Interviewer: The target is a bacterial four helix bundle protein: MNKEDLKRRTKDYALRLIKLVGSLPKTQEGRIVGDQLLRSGTSTAANYRAACRARSKAEFIAKLGTVIEESDESLFWLEIIIESGIMKKELVESLLKETNEIISIMVTTRKSTINNK

The starting nanobody, numbered sequentially like the target, is: EVQLLESGGGEVQPGGSLRLSCAASGFTSDPTAMSWYRQAPGKQREWVSVIFRSGRIYYAESVKGRFTISRDNAKNTLYLQMSSLRAEDTAVYYCVRWDYSSTGSGYVTVQYWGQGTLVTVKP

Co-folded model of the target and the binder:
Amino acid sequence: MNKEDLKRRTKDYALRLIKLVGSLPKTQEGRIVGDQLLRSGTSTAANYRAACRARSKAEFIAKLGTVIEESDESLFWLEIIIESGIMKKELVESLLKETNEIISIMVTTRKSTINNK
Amino acid sequence: EVQLLESGGGEVQPGGSLRLSCAASGFTSDPTAMSWYRQAPGKQREWVSVIFRSGRIYYAESVKGRFTISRDNAKNTLYLQMSSLRAEDTAVYYCVRWDYSSTGSGYVTVQYWGQGTLVTVKP
């Protein structure tokens, strides 16, 4: 998967998260979790796009570190949504799976870049 | 072998305080997050607090202002300072650690759970 494909994939991921957050119950719990998920999920996409504009290997590695941190937080909030019963598991599972895949890709890419030469 | 070992539970009067500790051993890397969960008798496990590798901290609304999560990286220990305890805080408290585990095709996030420590707030 090249950088252009992954930029599109992370943007699509953020758009799906925006839709999910819009579907959360209008309760204090739903609002608090939703605000955090929206921040971390959109930050995942924005920071990957910034990583693709990195001017050095060191900058790329650092930006990928941020992408990983933000996607880890997104994973946590999605798990909280399921565990707390705020939303049906079936409605969240595909995003949970996509979050795990994005994390795996970014961790692998970062390690590979560090170890290259 | 990896291990999470909670301590500090016990009986306390309403309004009292306890400090929970979670000692981590056998782990070879830093966690992505550390958290506290609790489970009251007959209820589902519920999230209490989390601290991410970035240093960001969050609390469940029911404990915000009363509980403080912290970590000591030198001792590989997670803490939960509980104050203004109420009967509804009675539960088994679990330390939970998030890590990456490599697979043949990539990485997955895995959770490690401690055995739990019982906190009882007397009526």

Designer: Every structure and binding effect here is inferred by computation, not measured.

Interviewer: The first trial puts alanine in place of the binder's Thr32 and methionine in place of Phe52. True or false: predicted binding stays about equal?

Designer: False; it is far worse. Ala32 only grazes target Asp72, which threonine rests against, while Met52 still meets target Glu73 and Phe76. Either mutation could be responsible.

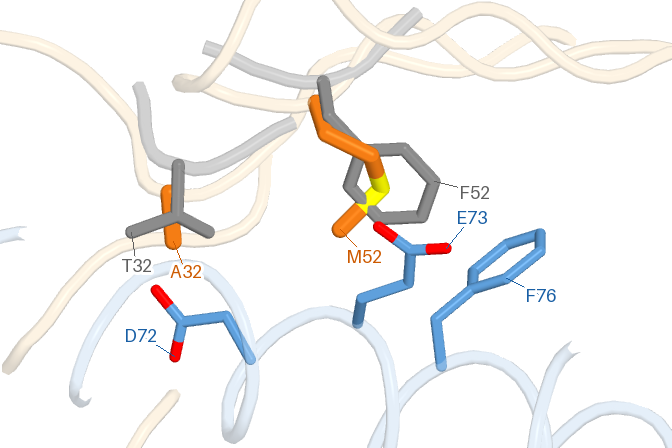
Methionine in place of Phe52 and alanine in place of Thr32 near target Asp72, Glu73 and Phe76, with old side chains gray, new ones orange and target residues blue. The close-ups each come from a single predicted structure, whose polar contacts are dashed; the description keeps to bonds found in a majority of the models.

Interviewer: Does aspartate in place of binder Tyr107 gain or lose predicted affinity?

Designer: It loses affinity. Tyrosine lies against target Val107 and Lys111 and hydrogen-bonds to that lysine and, through backbone, to target Ser104. Aspartate gives this up and merely brushes target Asn100.

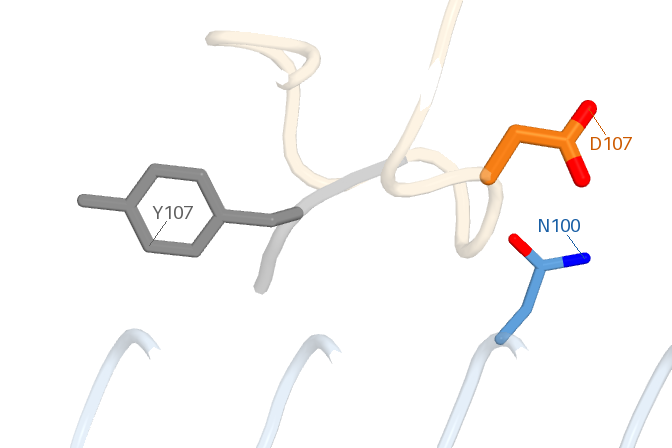
Aspartate in place of Tyr107 near target Asn100, with the old binder overlaid on the new pose.

Interviewer: What affinity change is expected from asparagine in place of both binder Arg56 and Trp98?

Designer: A decrease. Arginine's salt bridges to target Glu70 and Glu73 give way to a hydrogen bond with Glu73, and position 98 nearly loses target Phe76. The two effects cannot be separated.

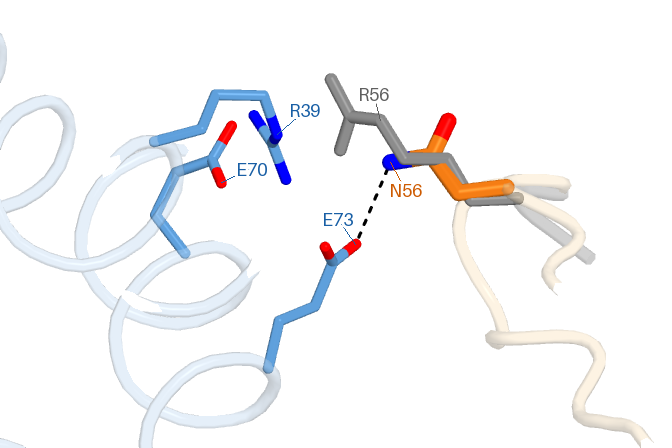
Asparagine in place of Arg56, near target Arg39, Glu70 and Glu73.

Interviewer: Is modelled binding diminished with glycine in place of binder Tyr107?

Designer: Yes. Glycine retains only a faint touch on target Ser104, and binder Tyr100 loses its hydrogen bond to target Asp72. Both replacements at 107 suggest that tyrosine's large ring is useful there.

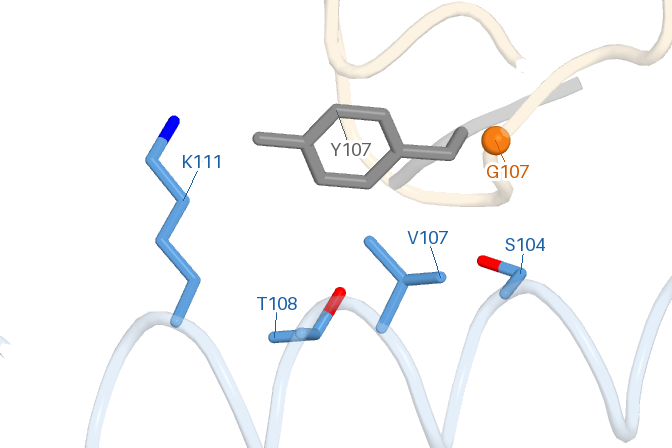
Glycine in place of Tyr107, near target Ser104, Val107, Thr108 and Lys111.

Interviewer: With glutamate in place of binder Ser102 and lysine in place of Gln111, predicted binding matches the incumbent's. True or false?

Designer: False; it is better, and this becomes the incumbent. Ser102 has no steady partner, whereas glutamate forms a salt bridge with target Lys111. The binder's own position 111 trades a hydrogen bond with target Glu79 for a salt bridge. Matching charges probably helps, though neither mutation is tested alone.

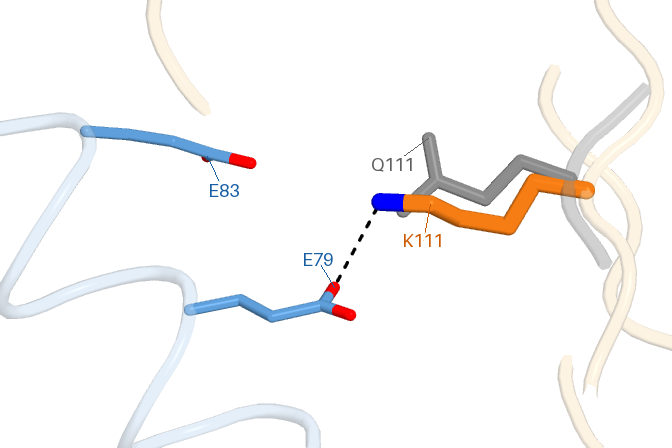
Lysine in place of Gln111, near target Glu79 and Glu83.

Interviewer: Tell me whether arginine in place of binder Tyr100 gains or loses computed affinity.

Designer: Neither, so the incumbent stays. A salt bridge replaces the hydrogen bond to target Asp72, but of target Ile68, Ile103 and Val107, only Ile103 stays in contact. Gain and loss may cancel.

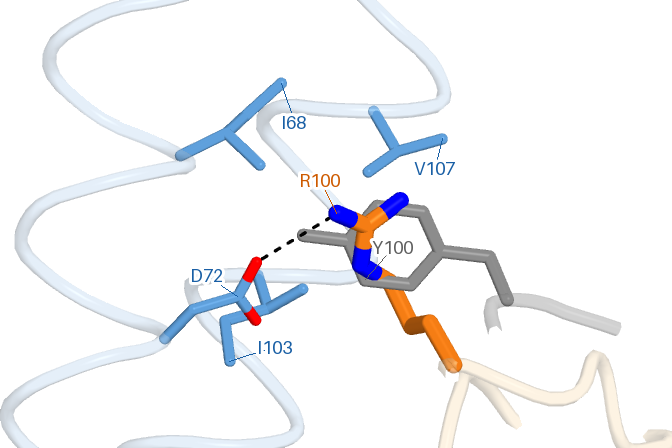
Arginine in place of Tyr100, near target Ile68, Asp72, Ile103 and Val107.

Interviewer: What is expected from tryptophan in place of binder Tyr58 and serine in place of Gly106?

Designer: A large drop in predicted affinity. Tryptophan still meets target Gln36 and Trp77 but loses tyrosine's packing and hydrogen bond with Glu73. Ser106 loses glycine's light touch on target Ser104 and Thr108. Either change may matter.

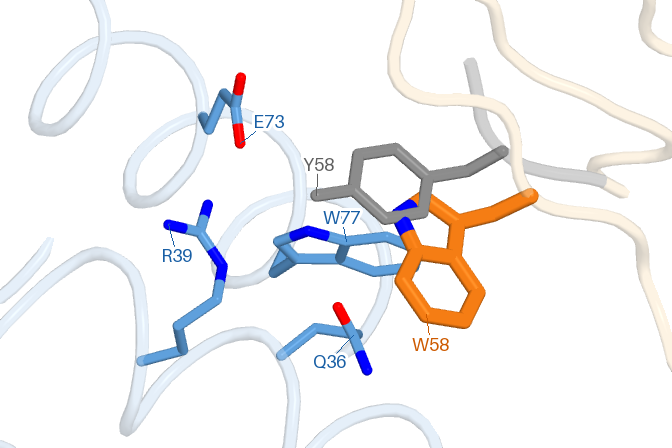
Tryptophan in place of Tyr58, near target Gln36, Arg39, Glu73 and Trp77.

Interviewer: Does tyrosine in place of binder Phe52 diminish predicted binding?

Designer: Yes, greatly. The ring keeps target Glu73 but loses Phe76, and binder Tyr37 stops packing against target Glu83. Only a hydroxyl is added, which suggests a closely fitted site suited to phenylalanine.

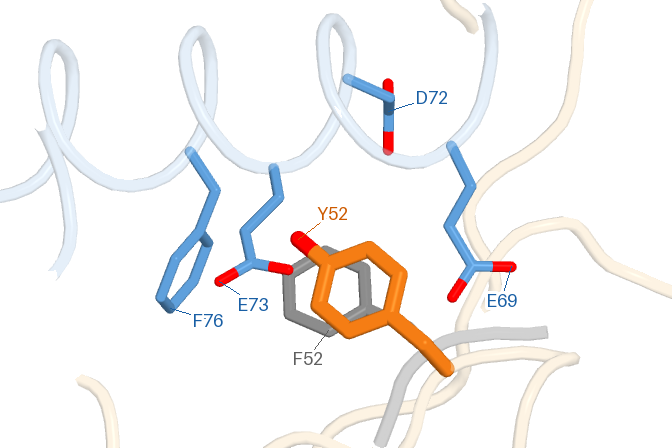
Tyrosine in place of Phe52, near target Glu69, Asp72, Glu73 and Phe76.

Interviewer: True or false: methionine in place of binder Ala33 leaves modelled binding about the same?

Designer: False; it improves, and the mutation is kept. Alanine makes no lasting contact, while methionine reaches target Asp72 and Phe76, plausibly filling empty space. Nearby, binder Arg53 meets target Glu69, and binder Ser54 hydrogen-bonds to target Glu73.

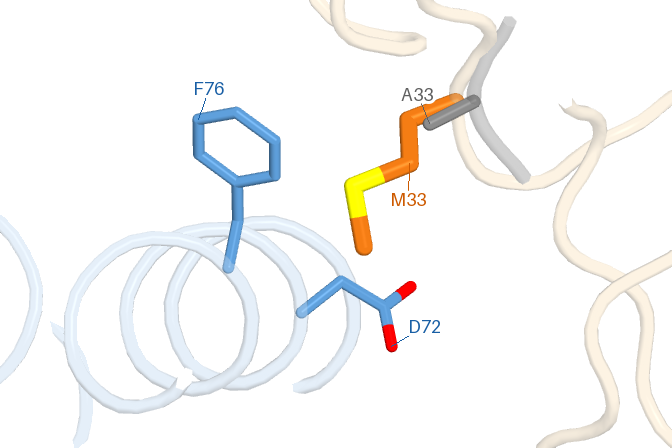
Methionine in place of Ala33, near target Asp72 and Phe76.

Interviewer: Does predicted affinity rise or fall with tryptophan in place of binder Arg53?

Designer: It falls. Arginine lies against target Glu69, which tryptophan hardly reaches, and binder Ser54 switches its hydrogen bond from target Glu73 to Glu69. A flexible, positive side chain may suit this acidic patch better.

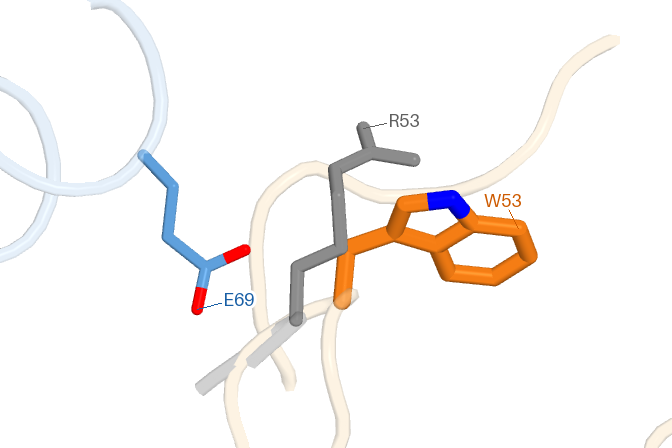
Tryptophan in place of Arg53, near target Glu69.

Interviewer: What is the expected affinity change with leucine in place of binder Tyr58 and asparagine in place of Tyr100?

Designer: A large decrease. Leucine keeps its packing but cannot hydrogen-bond to target Gln36. Asparagine keeps target Val107 but loses Ile68, Ile103 and the bond to Asp72. Binder Arg56 also loses its bridge to target Glu70, so no single cause stands out.

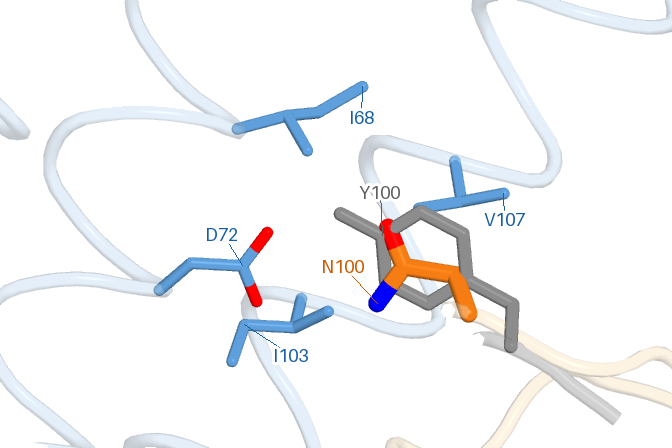
Asparagine in place of Tyr100, near target Ile68, Asp72, Ile103 and Val107.

Interviewer: On the current incumbent, does arginine in place of binder Tyr100 diminish computed binding?

Designer: No, it enhances it, and is carried forward. Arginine again bridges to target Asp72, now touching both Ile103 and Val107, while binder Trp98 gains target Leu75 and Glu79. Only binder Met33 distinguishes this from the earlier neutral trial, so the benefit appears to depend on it.

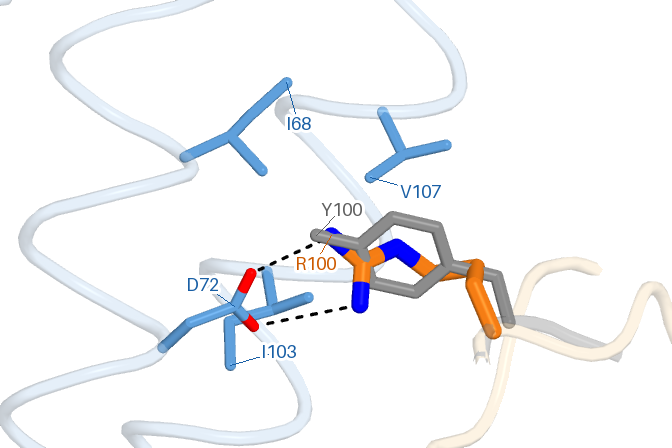
Arginine in place of Tyr100, near target Ile68, Asp72, Ile103 and Val107.

Interviewer: Threonine in place of binder Ser54 gives about equal predicted binding. True or false?

Designer: True, and serine stays. The hydrogen bond to target Glu73 is exchanged for packing against Glu69, apparently an even trade.

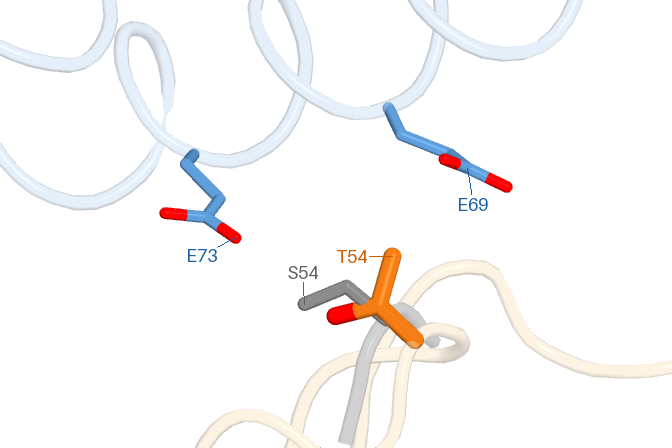
Threonine in place of Ser54, near target Glu69 and Glu73.

Interviewer: With glycine in place of binder Phe52 and serine in place of Gly106, is modelled affinity gained or lost?

Designer: Lost, by a wide margin. Removing the ring removes its contacts with target Glu73, Phe76 and Trp77, while position 106 remains marginal. The ring is a plausible cause, but the serine is never tested alone.

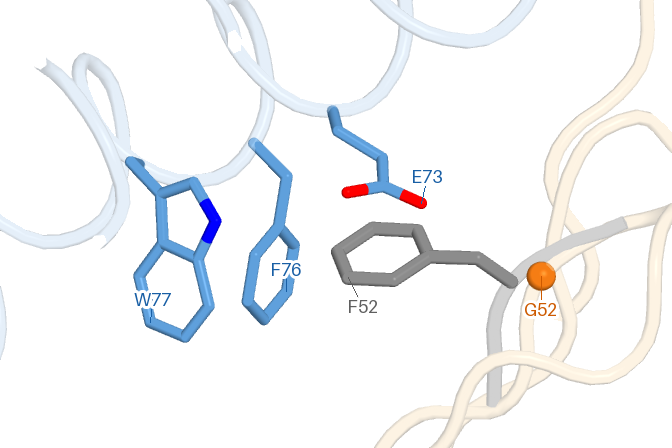
Glycine in place of Phe52, near target Glu73, Phe76 and Trp77.

Interviewer: How is affinity expected to change with tyrosine in place of binder Phe52 and lysine in place of Trp98?

Designer: It falls sharply. Tyr52 loses target Phe76 and Trp77. Lys98 bridges to target Asp72 but abandons Leu75, Phe76 and Glu79. Since this tyrosine is very costly alone, lysine's share is unclear.

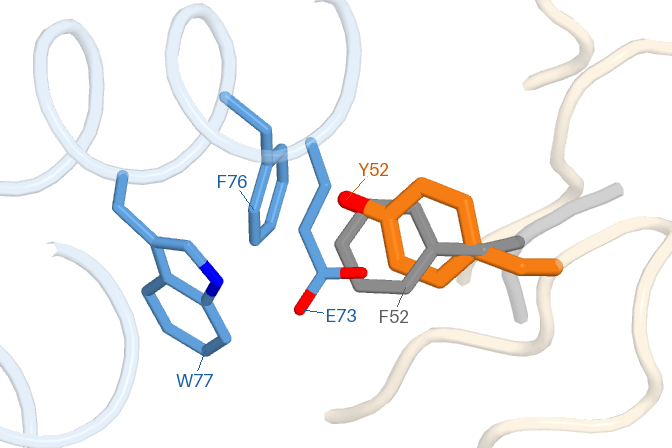
Tyrosine in place of Phe52, near target Glu73, Phe76 and Trp77.

Interviewer: Is predicted binding diminished by histidine in place of binder Ser54?

Designer: No, it is about unchanged, and the incumbent stays. Histidine preserves the hydrogen bond to target Glu73 and adds contact with Glu69, while binder Phe52 loses target Trp77. Position 54 seems tolerant.

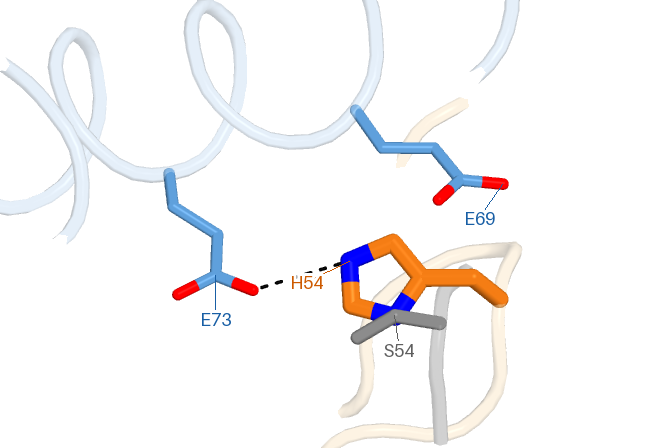
Histidine in place of Ser54, near target Glu69 and Glu73.

Interviewer: True or false: methionine in place of binder Val50 and lysine in place of Phe52 leave computed binding about equal?

Designer: False; it is far worse. Met50 touches target Phe76 as valine does. Lys52 bridges to target Glu73 but leaves Phe76 and Trp77 and sits near the positive Arg39. Binder Arg56 loses its salt bridges, perhaps through competition with lysine, though the methionine may contribute too.

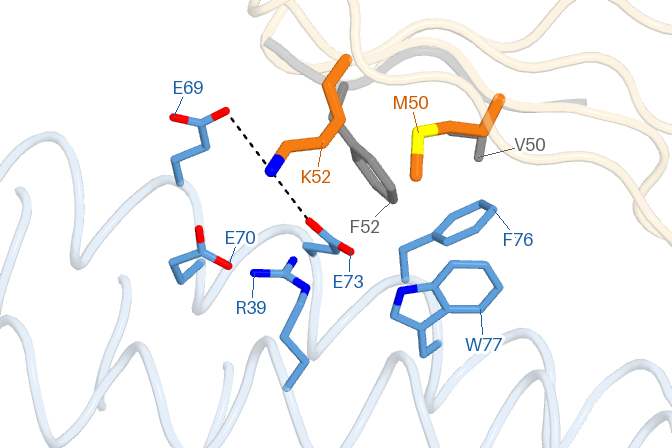
Lysine in place of Phe52 and methionine in place of Val50, near target Arg39, Glu69, Glu70, Glu73, Phe76 and Trp77.

Interviewer: Which design comes out best overall?

Designer: The one carrying Met33, Arg100, Glu102 and Lys111, predicted to bind far better than the start: EVQLLESGGGEVQPGGSLRLSCAASGFTSDPTMMSWYRQAPGKQREWVSVIFRSGRIYYAESVKGRFTISRDNAKNTLYLQMSSLRAEDTAVYYCVRWDRSETGSGYVTVKYWGQGTLVTVKP

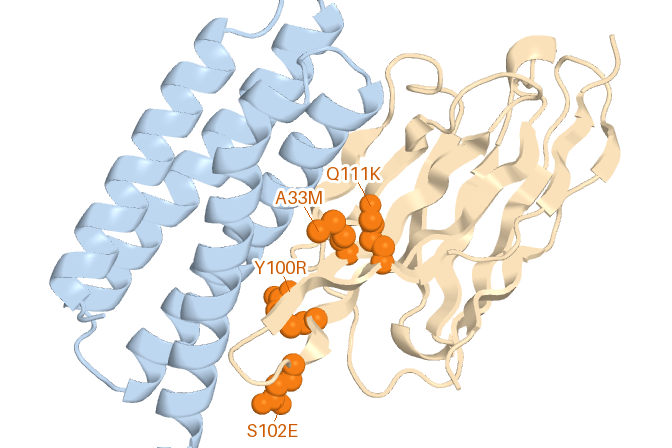
The final complex, with the target pale blue, the binder pale orange and side chains that differ from the start as orange spheres.

Interviewer: What does this target want from a binder?

Designer: The predictions favor nonpolar cover around target Phe76 and Trp77, supplied by binder Met33, Trp47, Val50, Phe52, Tyr58 and Trp98. Around that core they favor complementary charges: binder Arg56 for target Glu70 and Glu73, binder Arg100 for target Asp72 once Met33 is present, binder Lys111 for target Glu79 and Glu83, and binder Glu102 for target Lys111.

On the binder, they also prefer tyrosine at 107 and arginine over tryptophan at 53, while 54 accepts serine, threonine or histidine. They argue against shrinking Tyr107 or trading the core's aromatic rings for salt bridges. Above all, they favor keeping Phe52, since every variant lacking it is predicted to bind far worse.